Substitutions in a minibinder against a CSD domain-containing protein

The target was a CSD domain-containing protein, with the sequence: MTDGVVKWFDVKKGYGFLVSPEVTDDGGKSQDIFIHYSKIEMAGFKKLEAGETVTFDLIRDGQQRPQAENVVRQSAPETPEN

The starting minibinder had the sequence: SRAAIREQLRYMTWMIEFLADQQSPRKRRRYMREFRRFLRRAKRVRSVDELDAAWDRALDALDAIN

Here is the predicted structure of the unmutated complex.
């Protein structure tokens, strides 16, 4: 289980990207993490907003590109001010 | 801008390859052929909106393969 932030998500096209400090390339640069709507654990309409925090399972495809599975929104409806 | 178009093309390529990887090797080749046609059209676009229109046309062609 990995923490990430939604970079963007296009609800019309059904895909988007996350970033995570735990997911970097060989040079330490953040890698975009692909997310398809079918991998979002959400009832009803699958929508994410840029800047939202999520948890997910990191996998890599045949080209070693990072992809997200079991994506869950970190809902914090009552987040303490810090 | 051309930088915004190039960035979107990188993301669209990732999406097409994700879809193609779920297909048999024969269908994957057909998917990639349609994607190459998309890339030729994309060289002529002047905006992200025009790129989106070309993308929708490519997705329609991919649906016809299934």
């Amino acid at each position: 289980m990995t923490d990430g932030v939604v970079k963007w998500f296009d609800v019309k096209k059904g895909y988007g990207f996350l970033v995570s400090p735990e997911v970097t390339d060989d040079g330490g640069k953040s890698q975009d993490i692909f997310i398809h709507y079918s991998k979002i654990e959400m009832a009803g309409f699958k929508k994410l907003e840029a800047g939202e925090t999520v948890t997910f399972d990191l996998i890599r495809d045949g080209q070693q590109r990072p992809q997200a599975e079991n994506v869950v929104r970190q809902s914090a409806p009552e987040t303490p001010e810090n | 801008s051309r930088a915004a178009i190039r960035e979107q093309l990188r993301y669209m390529t990732w999406m097409i390859e994700f879809l193609a990887d779920q297909q048999s090797p024969r269908k994957r080749r057909r998917y990639m052929r349609e994607f190459r046609r998309f890339l030729r059209r994309a060289k002529r676009v002047r905006s992200v909106d025009e790129l989106d229109a070309a993308w929708d046309r490519a997705l329609d062609a991919l649906d016809a393969i299934n």

All structures and effects described here were computational predictions, and none was confirmed by experiment.

Step 1 changed binder Tyr11 to Met and Trp55 to Arg. Tyr11, in helix 1, had hydrogen-bonded to target Lys7 and Asp32 and rested against Trp8 and Phe17, while Trp55, in helix 3, had touched target Lys13. Together, the substitutions severely compromised the predicted affinity. The variant could not be placed reliably on the target, and the effects of removing the two aromatic rings could not be separated.

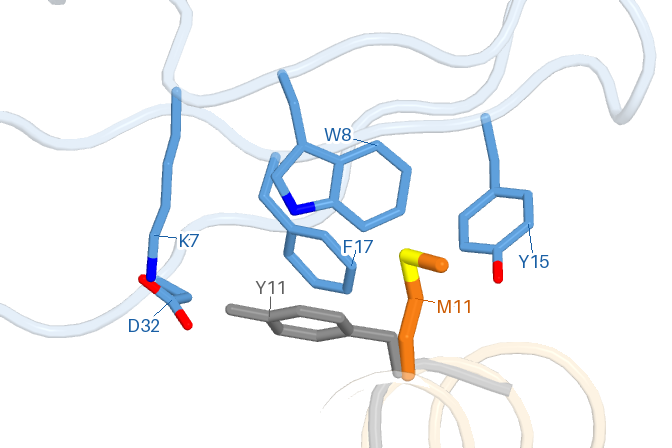
Tyr11 to Met, overlaid on the parent pose, with the old side chain in gray, the new one in orange and target Lys7, Trp8, Phe17 and Asp32 in blue. Here and below, any dashes link polar atoms that lie close in one sampled model; only those that persist from model to model count as bonds in the text.

Step 2 changed binder Tyr11 to Ser and Asp52 to Glu. Asp52, in helix 3, had formed a salt bridge with Lys13 in a target loop. The modelled interaction lost much of its strength against the parent sequence. No dependable binding mode emerged. Because Glu retained the negative charge, loss of the Tyr11 ring was the likelier cause, although neither substitution was tested alone.

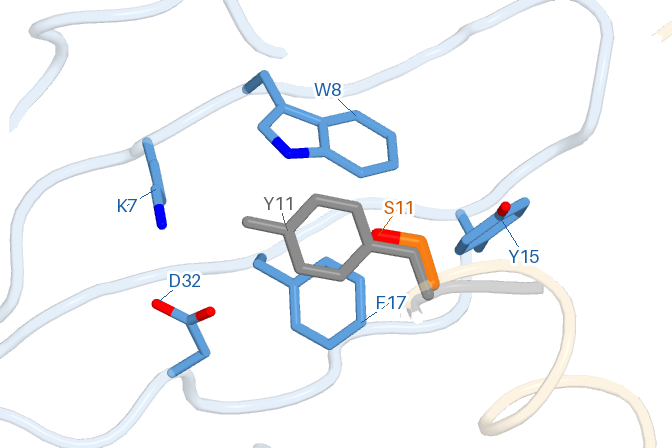
Tyr11 to Ser, overlaid on the parent pose near target Lys7, Trp8, Phe17 and Asp32.

Step 3 changed binder Phe18 to Glu in helix 1, where the ring had lain against the target strand residues Phe34 and His36. The binder was predicted to stick far less tightly. Its position became uncertain, plausibly because a carboxylate is costly to strip of water and a poor partner for the nonpolar ring of target Phe34.

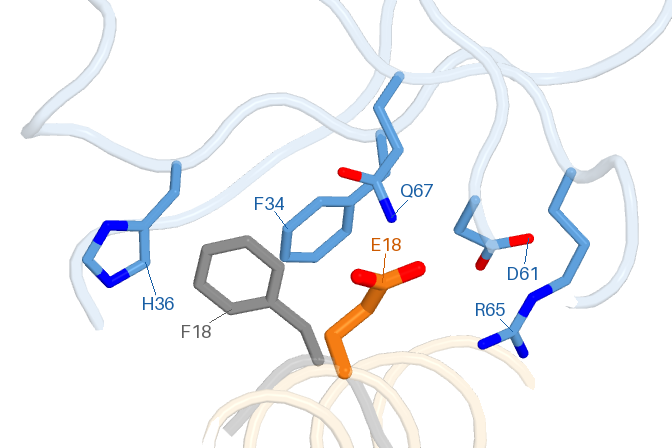
Phe18 to Glu, overlaid on the parent pose near target Phe34, His36 and Asp61.

Step 4 changed binder Phe18 to Arg, at the same contact with target Phe34 and His36. The computed effect on binding was strongly unfavorable. No reliable complex was obtained. Since both charges had fared badly, the loss of ring packing seemed more important than the sign of the charge.

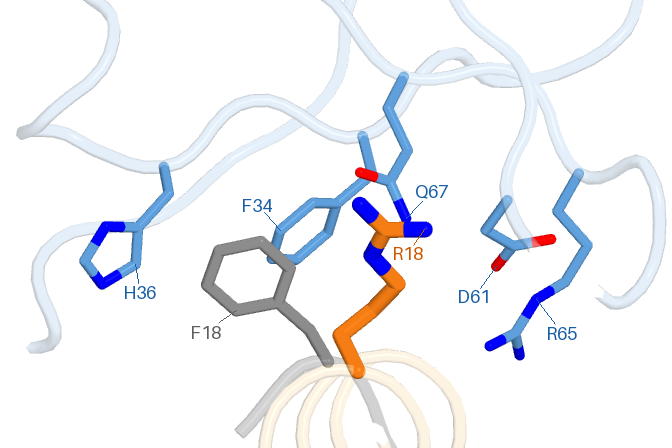
Phe18 to Arg, overlaid on the parent pose near target Phe34, His36 and Arg65.

Step 5 changed binder Trp14 to Glu and Met15 to Asn, both in helix 1. Trp14 had spanned target Phe17, Asp32, Phe34, Arg65 and Pro66, and Met15 had touched target Tyr15, Phe34 and His36. With both substitutions, the design became a much weaker binder in the prediction. Its contacts could not be assigned. The smaller polar side chains probably left the target's aromatic surface poorly covered, but the share of each was unresolved.

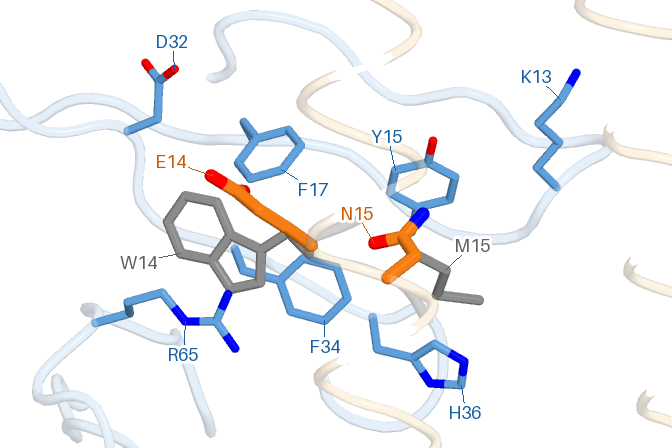
Trp14 to Glu and Met15 to Asn, overlaid on the parent pose near target Tyr15, Phe17, Phe34 and His36.

Step 6 changed binder Phe18 to Leu, opposite target Phe34 and His36. This substitution greatly reduced the predicted affinity. The variant had no well-defined placement, which suggested that hydrophobicity alone was insufficient here and that the two target rings were better met by a flat aromatic side chain.

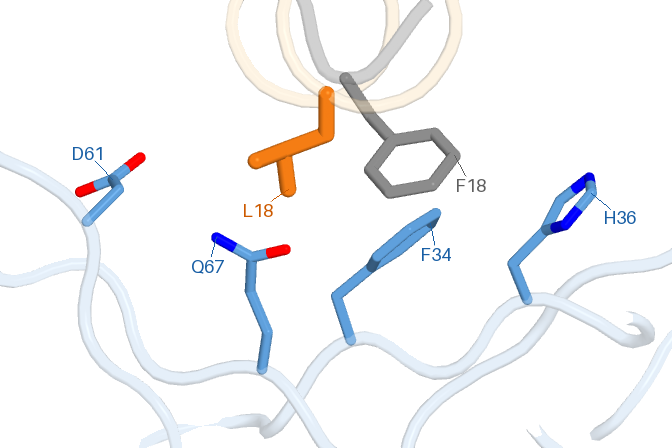
Phe18 to Leu, with target Phe34, His36, Asp61 and Gln67.

Step 7 changed binder Glu17 to Trp in helix 1. Glu17 had lain along target Arg65 and formed a salt bridge with it. The modelled interaction lost strength relative to the parent sequence. The new contacts were uncertain, but Trp could not pair its charge with the arginine as an acid would, and its bulk may also have fitted poorly.

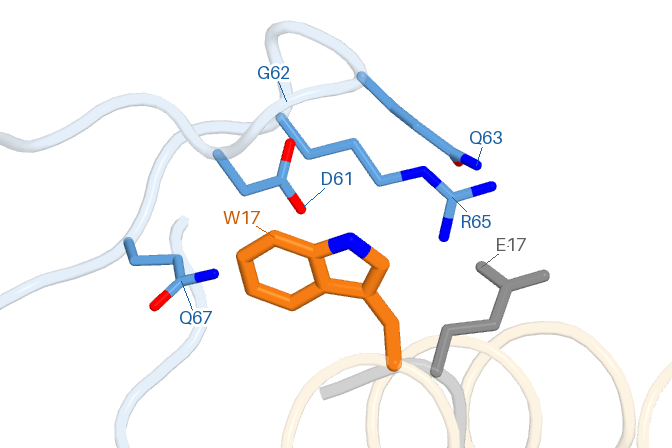
Glu17 to Trp, with target Asp61, Gln63, Arg65 and Gln67.

Step 8 changed binder Tyr11 to Val and Trp14 to Leu. Between them, the original rings had covered target Trp8, Phe17 and Phe34. The variant was expected to hold the target far less tightly. It could not be positioned with confidence, perhaps because the shorter aliphatic groups offered less surface and none of the tyrosine's hydrogen bonds.

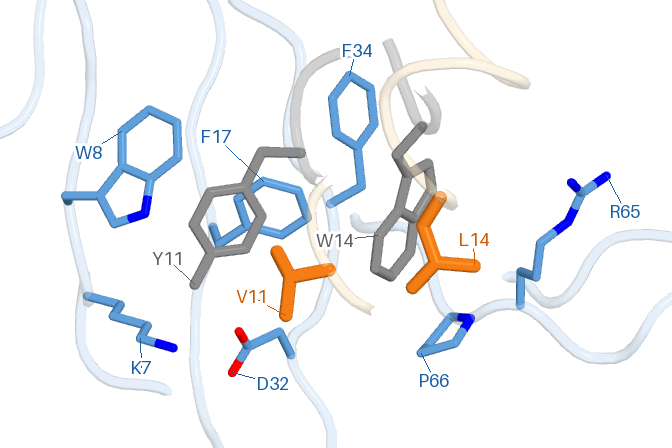
Tyr11 to Val and Trp14 to Leu, with target Trp8, Phe17, Asp32 and Phe34.

Step 9 changed binder Trp14 to Arg, where the indole had reached from target Phe17 and Phe34 to Arg65 and Pro66. The predicted effect on binding was highly unfavorable, and no trustworthy arrangement resulted. A narrow, charged side chain probably could not reproduce this broad packing, and it may have been repelled by target Arg65.

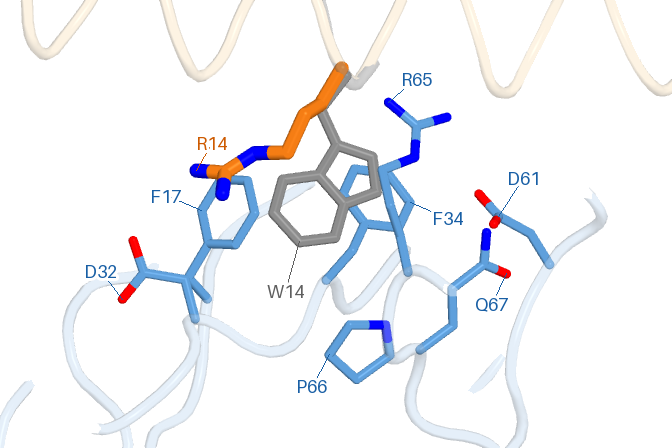
Trp14 to Arg, overlaid on the parent pose near target Phe17, Phe34, Arg65 and Pro66.

Step 10 changed binder Glu17 to Asp, shortening the acid paired with target Arg65. The design was predicted to be neither an appreciably tighter nor a weaker binder, and Glu17 was retained. Asp17 kept the salt bridge and hydrogen-bonded to Gln63 in a target loop. Alongside the Trp result, this suggested that negative charge mattered more here than exact length.

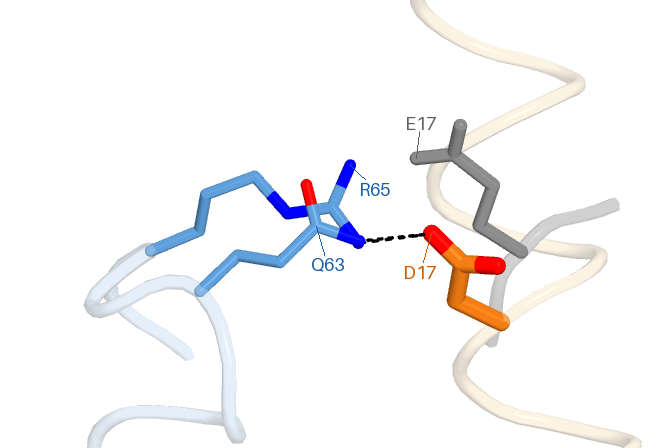
Glu17 to Asp, with target Gln63 and Arg65.

Step 11 changed binder Tyr11 to Val alone, at the contact with target Lys7, Trp8, Phe17 and Asp32. The substitution lowered the predicted affinity. No clear binding mode was found, consistent with the loss of both ring and hydroxyl. The penalty was smaller than in step 8, implying that Trp14 to Leu had added a cost there.

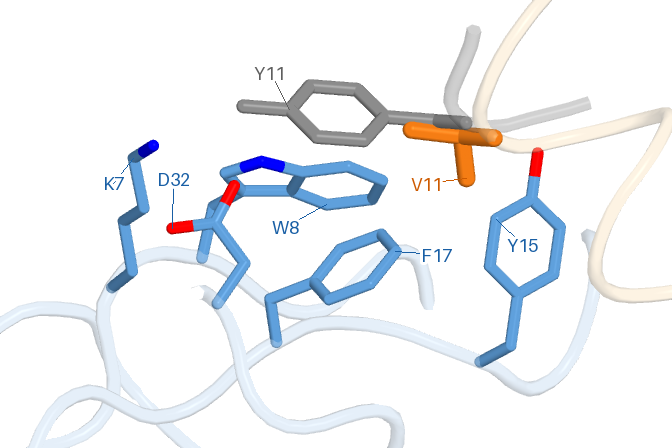
Tyr11 to Val, with target Lys7, Trp8, Phe17 and Asp32.

Step 12 changed binder Met15 to Phe, where the methionine had rested among target Tyr15, Phe34 and His36. The modelled interaction gained considerable strength, and this variant replaced the starting design as the parent sequence. Phe15 touched the same target residues, and its rigid ring probably fitted that aromatic cluster better than a flexible chain. Elsewhere, binder Tyr11 now also pressed against target Asp32, while target Lys13 gained a salt bridge with binder Asp56 and a contact with binder Leu59, suggesting that helix 3 was better seated.

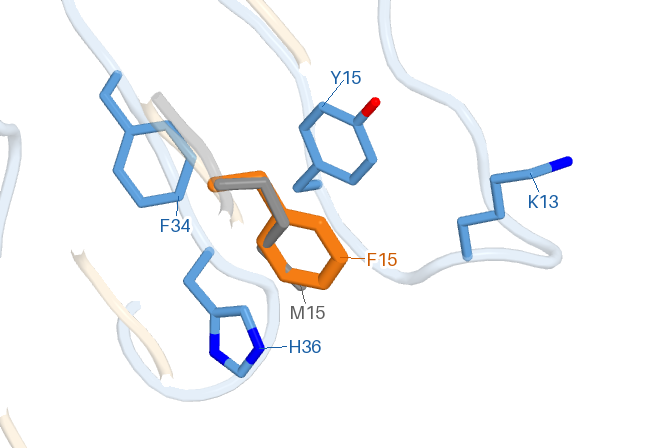
Met15 to Phe, with target Lys13, Tyr15, Phe34 and His36.

Step 13 changed binder Tyr11 to Arg and Phe15 to His. Tyr11 had engaged target Lys7, Trp8, Phe17 and Asp32, and Phe15 had met target Tyr15, Phe34 and His36. The binder was predicted to stick less tightly. Arg11 still touched target Phe17 and formed a salt bridge with Asp32, but lost Trp8 and lay near the positive Lys7. Binder His15 no longer met target His36, and binder Glu7 came close to the likewise negative target Asp32. Reduced packing and charge repulsion may have outweighed the new bridge, though neither substitution could be singled out.

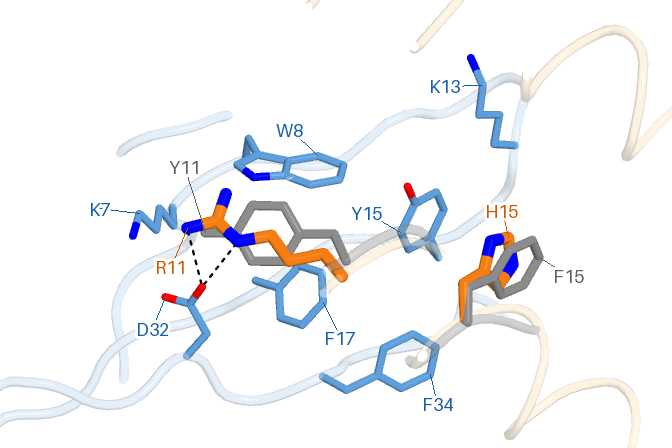
Tyr11 to Arg and Phe15 to His, with target Lys7, Tyr15, Phe17, Asp32 and Phe34.

Step 14 changed binder Leu19 to Thr in helix 1, where the leucine had only grazed target His36. The computed effect on binding was strongly unfavorable. The complex became uncertain, and so slight a contact did not explain the loss. Threonine, which is β-branched and more polar, may have disturbed the helix or the binder's own packing.

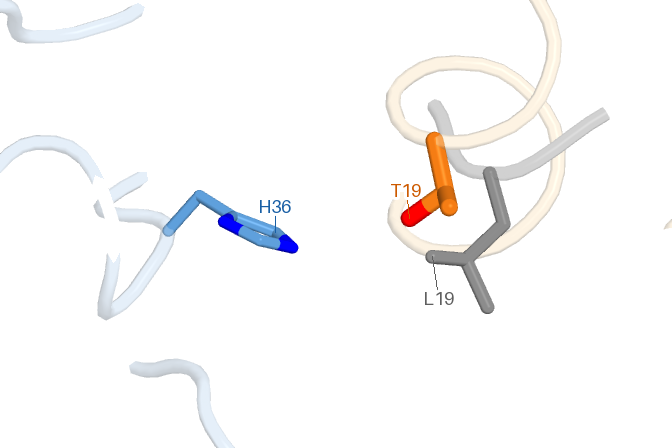
Leu19 to Thr, with target His36.

Step 15 changed binder Phe15 to Ile, within the cluster of target Tyr15, Phe34 and His36. The substitution compromised the predicted affinity. Ile15 kept target Tyr15 and Phe34 but not His36. Binder Arg10 also lost its salt bridge with target Asp32, and binder Tyr11 its contact with target Trp8. The smaller, branched side chain may therefore have altered how helix 1 lay on the surface.

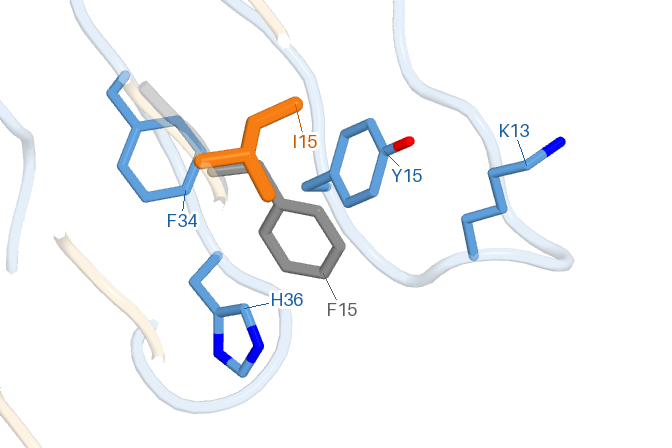
Phe15 to Ile, with target Lys13, Tyr15, Phe34 and His36.

Step 16 changed binder Trp14 to Tyr and Leu59 to Glu. Trp14 had covered target Phe17, Asp32, Phe34, Arg65 and Pro66, and Leu59, in helix 3, had leaned on target Lys13. The pair gave a lower predicted affinity. Tyr14 lost target Asp32 and Pro66, and Glu59 made no persistent target contact. Binder Asp56 lost its bridge to target Lys13, although binder Glu17 gained packing against target Arg65. The smaller ring, the looser helix 3 contact or both could have been responsible.

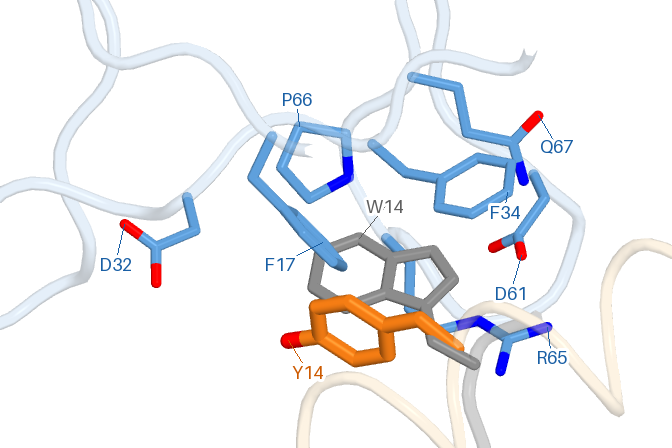
Trp14 to Tyr, with target Phe17, Asp32, Phe34, Arg65 and Pro66.

Step 17 changed binder Phe18 to Tyr and Trp55 to Phe. In the parent sequence, Phe18 had touched target Phe34, His36 and Lys39, and Trp55 had touched target Lys13. The modelled interaction gained strength, and both substitutions were kept. Tyr18 retained target Phe34 and His36 and reached Gln67 in place of Lys39. Phe55 contacted target Tyr15 as well as Lys13, while binder Phe15 lost target His36. Keeping both positions aromatic while adjusting their shapes probably improved the fit, but neither substitution could be credited alone.

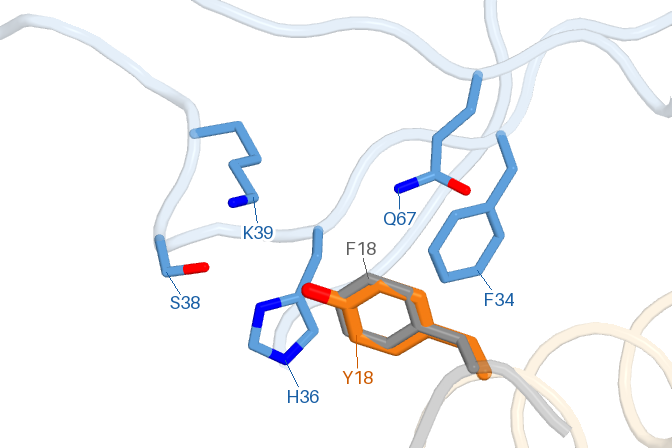
Phe18 to Tyr, with target Phe34, His36, Lys39 and Gln67.

The best design of the series carried Met15 to Phe, Phe18 to Tyr and Trp55 to Phe. Its interface was modelled with confidence, and its predicted binding ranked far above that of the starting design.

Its sequence was: SRAAIREQLRYMTWFIEYLADQQSPRKRRRYMREFRRFLRRAKRVRSVDELDAAFDRALDALDAIN

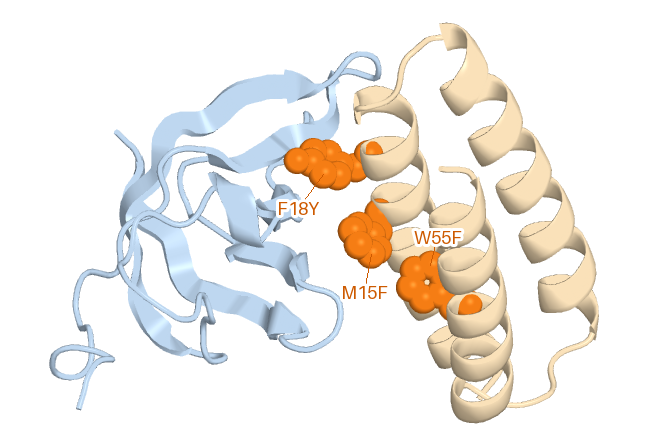
The whole final complex, with the target in pale blue, the binder in pale orange and the side chains that differ from the start as orange spheres.

Overall, the predictions favored a row of aromatic side chains on binder helix 1, covering the target strand residues Trp8, Tyr15, Phe17, Phe34 and His36. Binder position 11 did best with Tyr, which combined ring packing with hydrogen bonds to target Lys7 and Asp32, and position 14 with the broad indole of Trp. Position 15 favored Phe over Met or Ile. Position 18 favored a ring, either Phe or, as tested together with Phe55, Tyr.

Around this core, the favored design paired binder Arg10 with target Asp32 and placed an acid at binder position 17, where Glu and Asp served about equally, against target Arg65. Binder helix 3 met target Lys13 with the acids Asp52 and Asp56 and the nonpolar Phe55 and Leu59, although these contacts and that of Arg10 were not tested individually. The predictions argued against replacing the helix 1 rings with charged, small polar or aliphatic side chains, exchanging the acid at position 17 for Trp, or putting Thr in place of Leu19, despite its marginal contact with the target.